# Design review: a nanobody against toxin RelE3

This site on RelE3, a toxin from Gammaproteobacteria, poses a problem of mixed chemistry. Hydrophobic side chains lie among charged ones across helices and strands, so a binder has to cover the former without leaving the latter buried and unpaired.

Target sequence: MATVVYSARALDHLEQAFAFLRRENPRAARESVVAIRSAATLLAAHPLAGRRLHGDIRELVISFGQTGYVALYRFVPARQEIRILAIRHQRELHYRP

Starting nanobody: QVQLVESGGGSVQAGGSLRLSCAASGSISSLKILAWFRQAPGKGREGVAVIFLIPGYTDAVKGRFTISQDNAKNTLYLQMNSLKPEDTAMYYCAASSSLKVISGFLGKGDFDYWGQGTQVTVSS

Predicted starting complex, target first:
């Protein structure tokens, strides 16, 4: 299984998104952290689960409730590392029929 | 430039409780990741509990231990209830402002700052 490592930038993104979400909806904020932890487990087992963007950079959508995060990451096979590079909040994940 | 000093360790009978404290010389609120690790005799150091946005625990201690912080007192705590002999270990406080350290949720971490440790001994 690969090791998941967060960059300082990605940690800052997470803190800012969590702080904003906590003010709006404390339950959703807690769910978002659970979702991030689950996503990290998924990537550790399946490093290529995210959509390829360019080169070795991939994108994973992490859903919770009616919203989610988008994580930008790369897999470094030689070190068996998943490096989370950036995280942003995605406003809405559901579709209108 | 942050020093961490643990206290509150000691000997206790199985089923007892202890509260560990970790006093920081610098601002704890500026640190991104706060954690407790432990090392039993003859074993490697392992994560026990972490605060990264919200608290998290290993399965071995979940429901028995509670990690918390008091930014006003610049202190990290570990409340340990229902202690078992297998909890006997040297307990270390750790903190980091950078990411290169977290392996998974509570994996092996390369933390920026470590305390010297406090011994917890649980007798049957």
């Amino acid at each position: 299984m690969a090791t998941v490592v967060y960059s300082a930038r990605a940690l800052d993104h997470l803190e800012q998104a969590f702080a904003f979400l906590r003010r709006e909806n404390p339950r959703a904020a807690r769910e978002s952290v659970v979702a991030i932890r689950s996503a990290a487990t998924l990537l550790a087992a399946h490093p290529l689960a995210g959509r390829r963007l360019h080169g070795d950079i991939r994108e994973l959508v992490i859903s919770f409730g009616q919203t989610g995060y988008v994580a930008l990451y790369r897999f470094v096979p030689a070190r068996q590392e998943i490096r989370i590079l950036a995280i942003r909040h995605q406003r809405e994940l559901h579709y209108r029929p | 430039q942050v020093q961490l000093v643990e206290s509150g360790g000691g000997s206790v009978q199985a089923g007892g409780s202890l509260r560990l404290s970790c006093a920081a010389s610098g601002s704890i609120s500026s640190l991104k990741i706060l954690a407790w690790f432990r090392q039993a005799p003859g074993k490697g150091r392992e994560g026990v509990a972490v605060i990264f946005l919200i608290p998290g625990y290993t399965d071995a201690v979940k429901g028995r231990f509670t990690i918390s912080q008091d930014n006003a007192k610049n202190t990290l705590y570990l409340q340990m209830n229902s202690l078992k002999p297998e909890d006997t270990a040297m307990y270390y406080c750790a903190a980091s402002s950078s990411l290169k350290v977290i392996s998974g949720f509570l994996g092996k971490g390369d933390f920026d700052y470590w305390g010297q440790g406090t011994q917890v001994t649980v007798s049957s």

Residues are numbered sequentially along each chain, not by an antibody scheme. Every structure and change in binding here is a computed prediction, unconfirmed by measurement. Each trial modifies the current lead, initially the starting nanobody, and only improvements carry forward.

## Trial 1

L53Y enlarges a CDR2 leucine lying against target E15, F18 and V33. In CDR3, S103T alters a serine grazing target T3 and V4, and F105W expands a ring resting on target R37. Predicted binding goes down. No reliable pose emerges; the larger rings may be hard to accommodate.

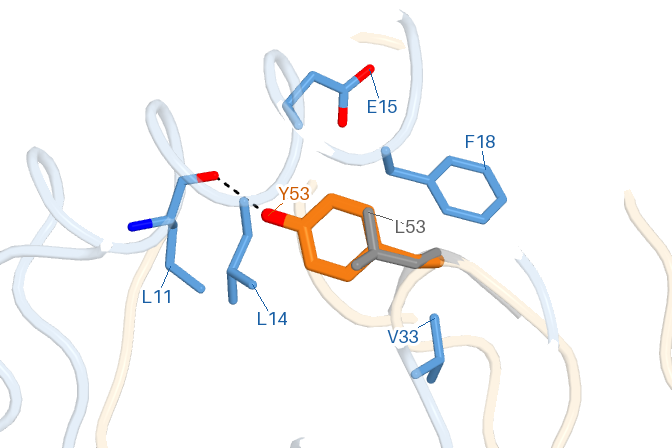
L53Y near target E15, F18 and V33, with the old side chain gray, the new one orange and target residues blue. In every panel, a dashed line is a polar contact in that particular model; a bond that most other predictions lack is treated as absent in the text.

## Trial 2

F52Q removes a CDR2 ring covering target L11 and L14, while I102D charges a CDR3 position brushing target V4. Carrying both, the binder is predicted to bind worse than the current lead. Its placement is uncertain, but glutamine plausibly makes a poor partner for leucines.

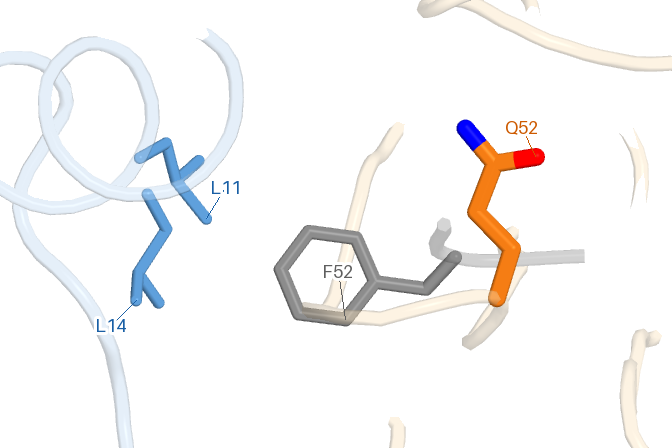
F52Q beside target L11 and L14.

## Trial 3

F52R and CDR3's L99N replace hydrophobic residues that share target L11 and touch L14 and Y6, respectively. F105Y adds a hydroxyl near target R37. Together they render the binder less potent in predicted binding. The complex cannot be modelled confidently, though burying polar groups on this patch is probably costly.

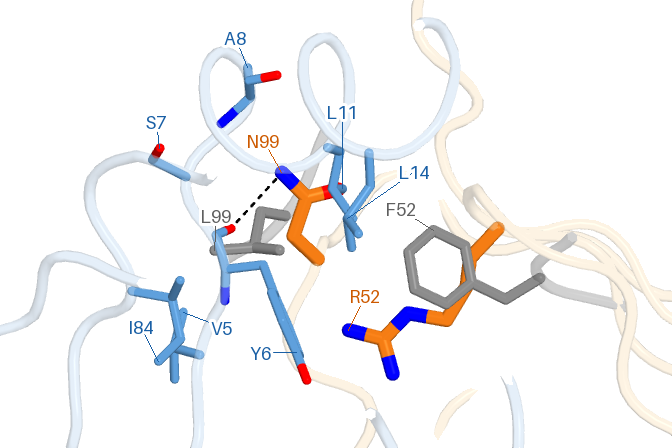
L99N and F52R around target Y6, L11 and L14.

## Trial 4

G56S in CDR2, with K100R and I102S in CDR3, changes residues that only skim the target, at R37, at V5 and Y6, and at V4, respectively. The variant outperforms the current lead in the prediction and takes its place.

S56 hydrogen-bonds to target R37, and S102 meets target T3. R100 lies along target T3 and V5 and forms a salt bridge with E81. Binder I33 gains target L11, while I54 loses target R30. The new polar pairings likely help, though their contributions cannot be separated.

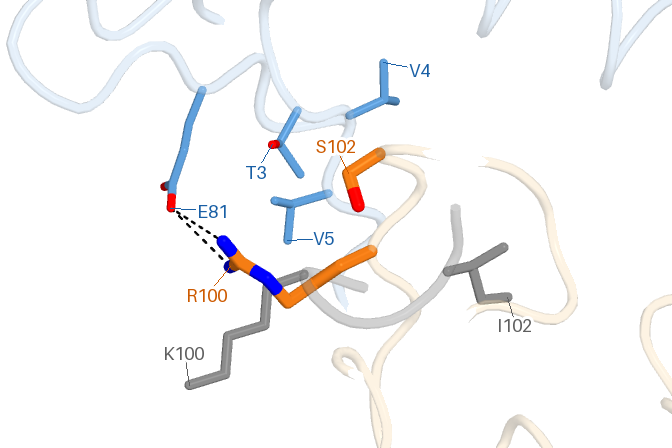
K100R and I102S near target T3, V4, V5 and E81, with the old binder laid onto the new pose.

## Trial 5

I33L reshapes a CDR1 residue touching target L11. L99V shortens one that contacts target Y6 and L11 and shares a backbone hydrogen bond with Y6. This variant is expected to bind better and becomes the current lead.

V99 keeps those contacts, while L33 has no steady partner. Binder K32 switches its salt bridge from target D12 to E15, which binder L53 releases. Valine's preference for strand geometry may support the backbone pairing.

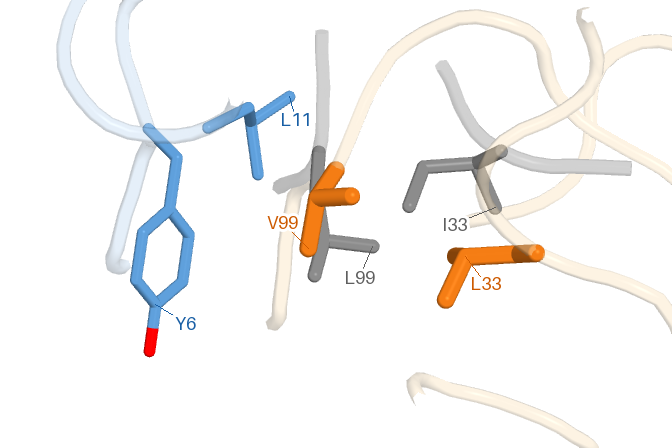
L99V and I33L by target Y6 and L11.

## Trial 6

I54L modifies a CDR2 residue nestled among target F18, R30 and V33, and S102E one at the edge of target T3. Computed affinity falls sharply. Both positions keep their contacts and binder L53 regains target E15, so the contacts do not explain the loss.

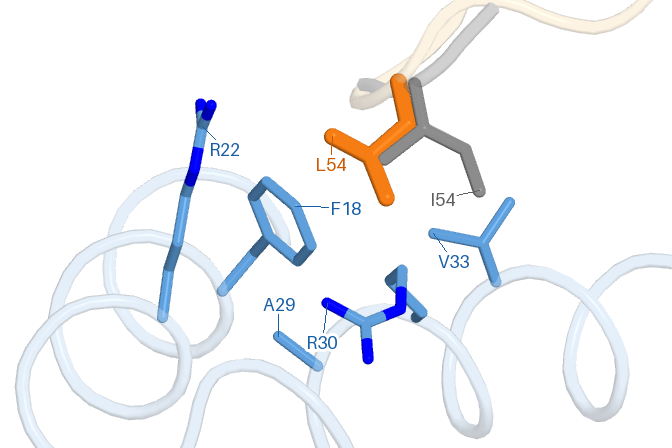
I54L among target F18, R30 and V33.

## Trial 7

V99L restores leucine against target Y6 and L11, while S102T adds a methyl group beside target T3. Predicted binding goes down steeply.

L99 keeps its Y6 interactions but loses target L11, and T102 settles against target T3. Binder K32 reaches target A8 and trades E15 for D12, while L53 regains target E15. This partly reverses trial 5, suggesting that valine fits position 99 better.

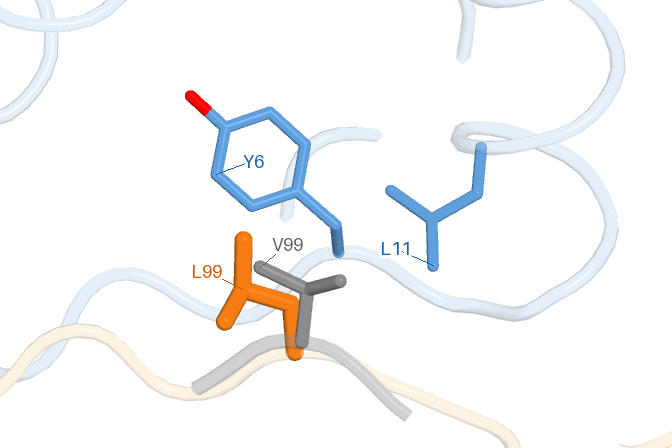
V99L against target Y6 and L11.

## Trial 8

F52I removes the ring on target L11, S56D replaces the hydrogen-bond partner of target R37, and V99Y adds bulk at target Y6 and L11. With these replacements, the binder is modelled to bind far worse than the current lead. There is no dependable pose; tyrosine may crowd the paired backbones.

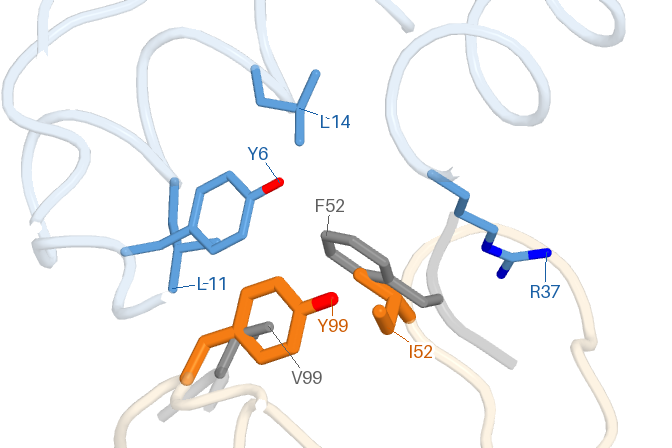
V99Y and F52I near target Y6, L11, L14 and R37.

## Trial 9

I54F enlarges the residue facing target F18, R30 and V33, and F105E swaps the ring on target R37 for an acid. The pair leaves the binder much less potent in predicted binding.

F54 retains its neighbours and F52 gains target Y6, but E105 makes no lasting contact. An opposite charge near an arginine does not guarantee a salt bridge, and the lost packing or added bulk may explain the drop.

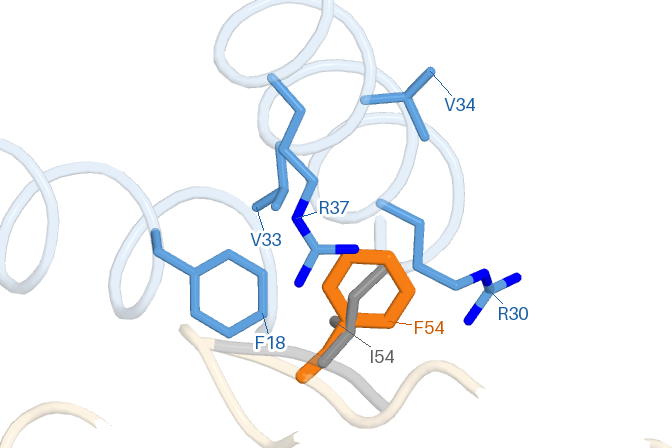
I54F among target F18, R30, V33, V34 and R37.

## Trial 10

L53K and I54Y replace residues that share target F18 and V33 and also touch L14 and R30, respectively. S56P removes the serine bonded to target R37. The variant is predicted to underperform the current lead by a wide margin. Its pose is unresolved; charge, bulk and a constrained backbone could each disrupt CDR2.

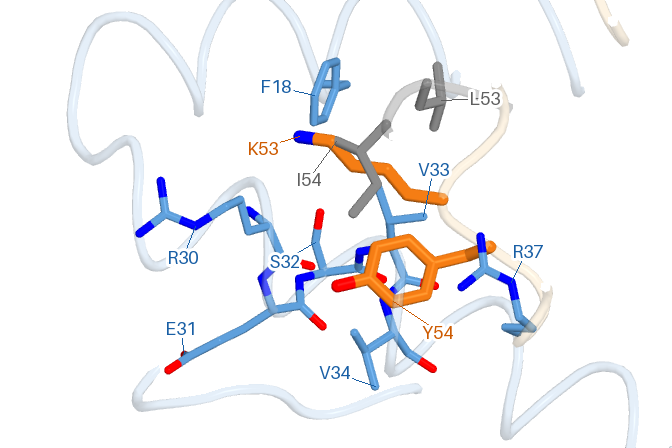
I54Y and L53K near target F18, R30 and V33, with the variant laid onto the earlier design's pose.

## Trial 11

F52M puts a flexible chain in place of the ring on target L11, and S102N enlarges the serine grazing target T3. This variant is expected to bind far worse. No trustworthy contacts are available, but hydrophobicity alone may not suffice at position 52.

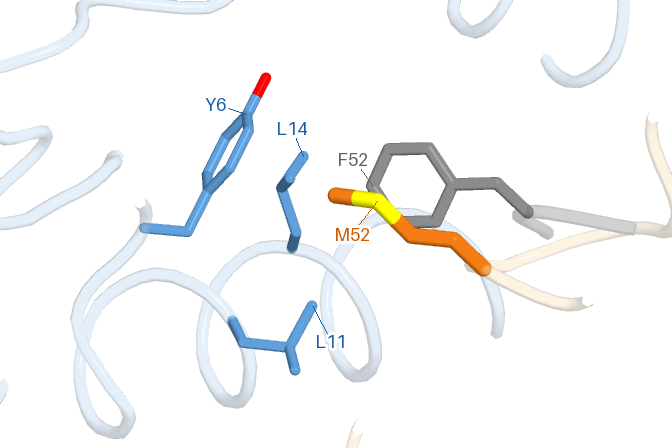
F52M beside target Y6, L11 and L14.

## Trial 12

S56Y replaces the serine hydrogen-bonded to target R37, and S98G trims a CDR3 residue with no steady target contact. Computed affinity rises, making this the current lead. Y56 rests against target R37, while G98 still has no partner. Either the ring packing or greater loop freedom could account for the gain.

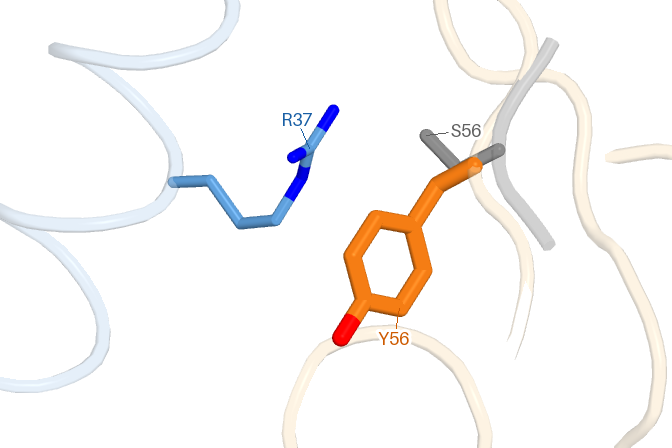
S56Y beside target R37.

## Trial 13

F52L shrinks the residue covering target L11 and L14, and F105Y modifies the ring on target R37. Predicted binding goes down heavily.

The pose shifts: L52 meets target L11 and E15, Y105 moves to target Y6, and binder V101 gains a backbone bond to Y6. Binder K32 returns to target D12, and I54 loses target F18 and R30. One or both phenylalanines may help orient the binder.

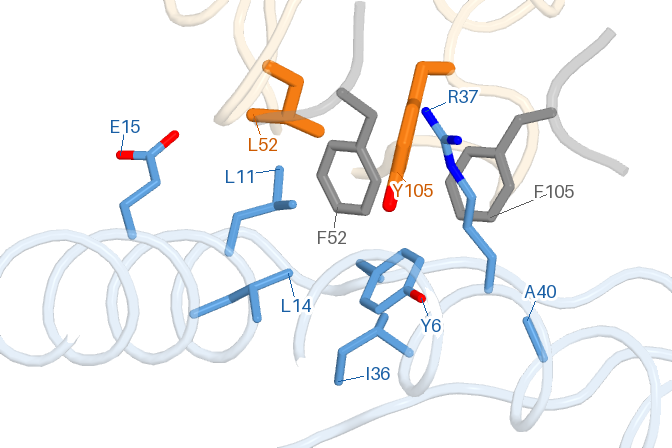
F52L and F105Y around target Y6, L11, L14, E15 and R37.

## Trial 14

V101I extends a CDR3 residue whose backbone pairs with target V4. L34M in CDR1 and K108E in CDR3 alter residues with no stable target contact. Carrying all three, the binder is predicted to bind far worse than the current lead.

The backbone bond survives and some new packing appears, but binder K32 loses its salt bridge, I54 loses target R30, and F105 loses target R37. Indirect changes in loop shape may be responsible.

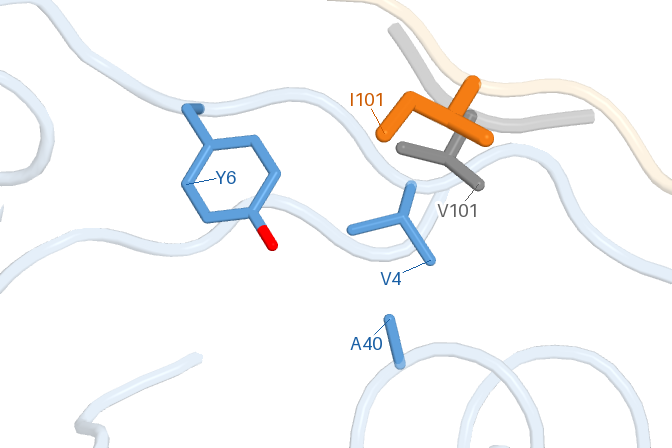
V101I near target V4, Y6 and A40.

## Trial 15

Y56S removes the ring on target R37, V101I again extends the residue paired with target V4, and L106V shortens a CDR3 residue lacking steady target contact. These render the binder more potent in predicted binding, and it becomes the current lead.

S56 recovers its hydrogen bond, I101 keeps the backbone pairing, and F52 gains target Y6, although F105 loses target R37. The source of the gain is unclear, but the result points toward L34M or K108E as the liability in trial 14.

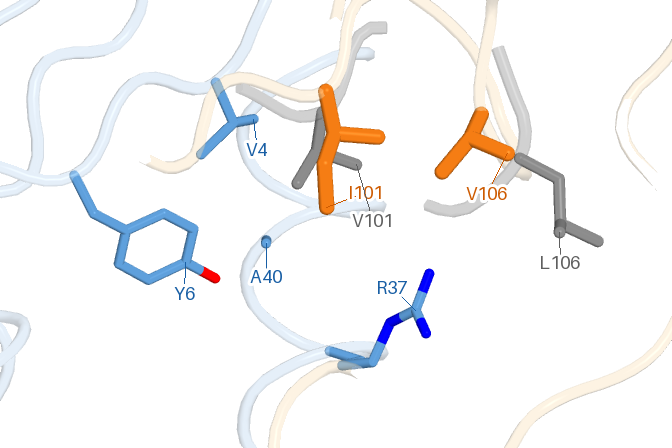
V101I and L106V near target V4, Y6, R37 and A40.

## Trial 16

R100H replaces the arginine engaging target T3, V5 and E81, I101G strips the side chain from the residue paired with target V4, and S102N alters the serine skimming target T3. In the prediction, the variant greatly underperforms the current lead.

H100 retains only target V5, G101 keeps its backbone bond, and N102 reaches target A44. Binder F52 loses target Y6 and L11. The missing salt bridge and hydrophobic packing probably both matter.

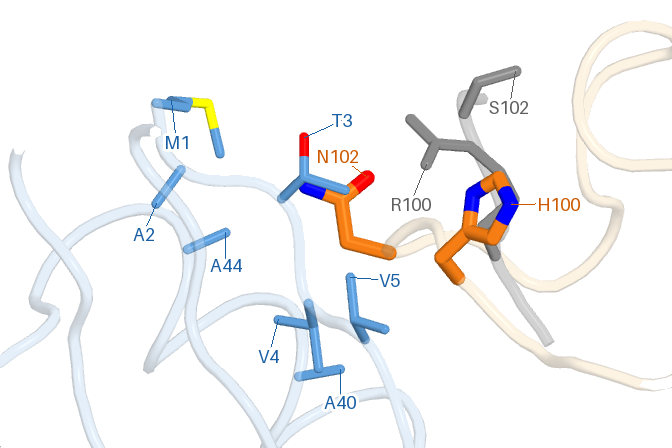
S102N and R100H near target T3, V5 and A44, with the old binder laid onto the new pose.

## What the target wants

The best design comes from trial 15 and is predicted to bind far better than the start. It carries I33L, G56S, S98G, L99V, K100R, V101I, I102S and L106V.

Final sequence: QVQLVESGGGSVQAGGSLRLSCAASGSISSLKLLAWFRQAPGKGREGVAVIFLIPSYTDAVKGRFTISQDNAKNTLYLQMNSLKPEDTAMYYCAASSGVRISSGFVGKGDFDYWGQGTQVTVSS

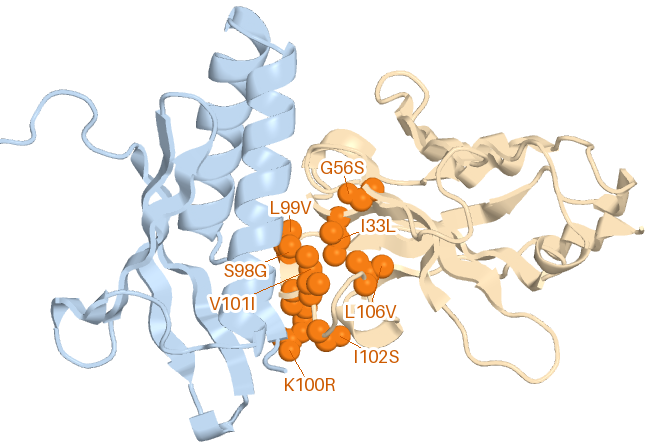
The final complex, with the target pale blue, the binder pale orange and side chains that differ from the start as orange spheres.

The predictions favor a hydrophobic CDR2, with F52 on target Y6, L11 and R37, L53 on target V33, and I54 on target F18 and V33. In CDR3 they favor β-branched V99 and I101, whose backbones pair with target Y6 and V4. Polar partners meet the surrounding charges: K32 for target E15, S56 for target R37, where tyrosine also appears tolerated, and R100 for target E81.

They argue against replacing F52, reshaping I54, or putting polar or bulky residues at binder positions 53 and 99. They also favor keeping S102 and F105, although neither makes a firm contact in the final complex. Because every trial combines replacements, these preferences for individual positions remain inferences.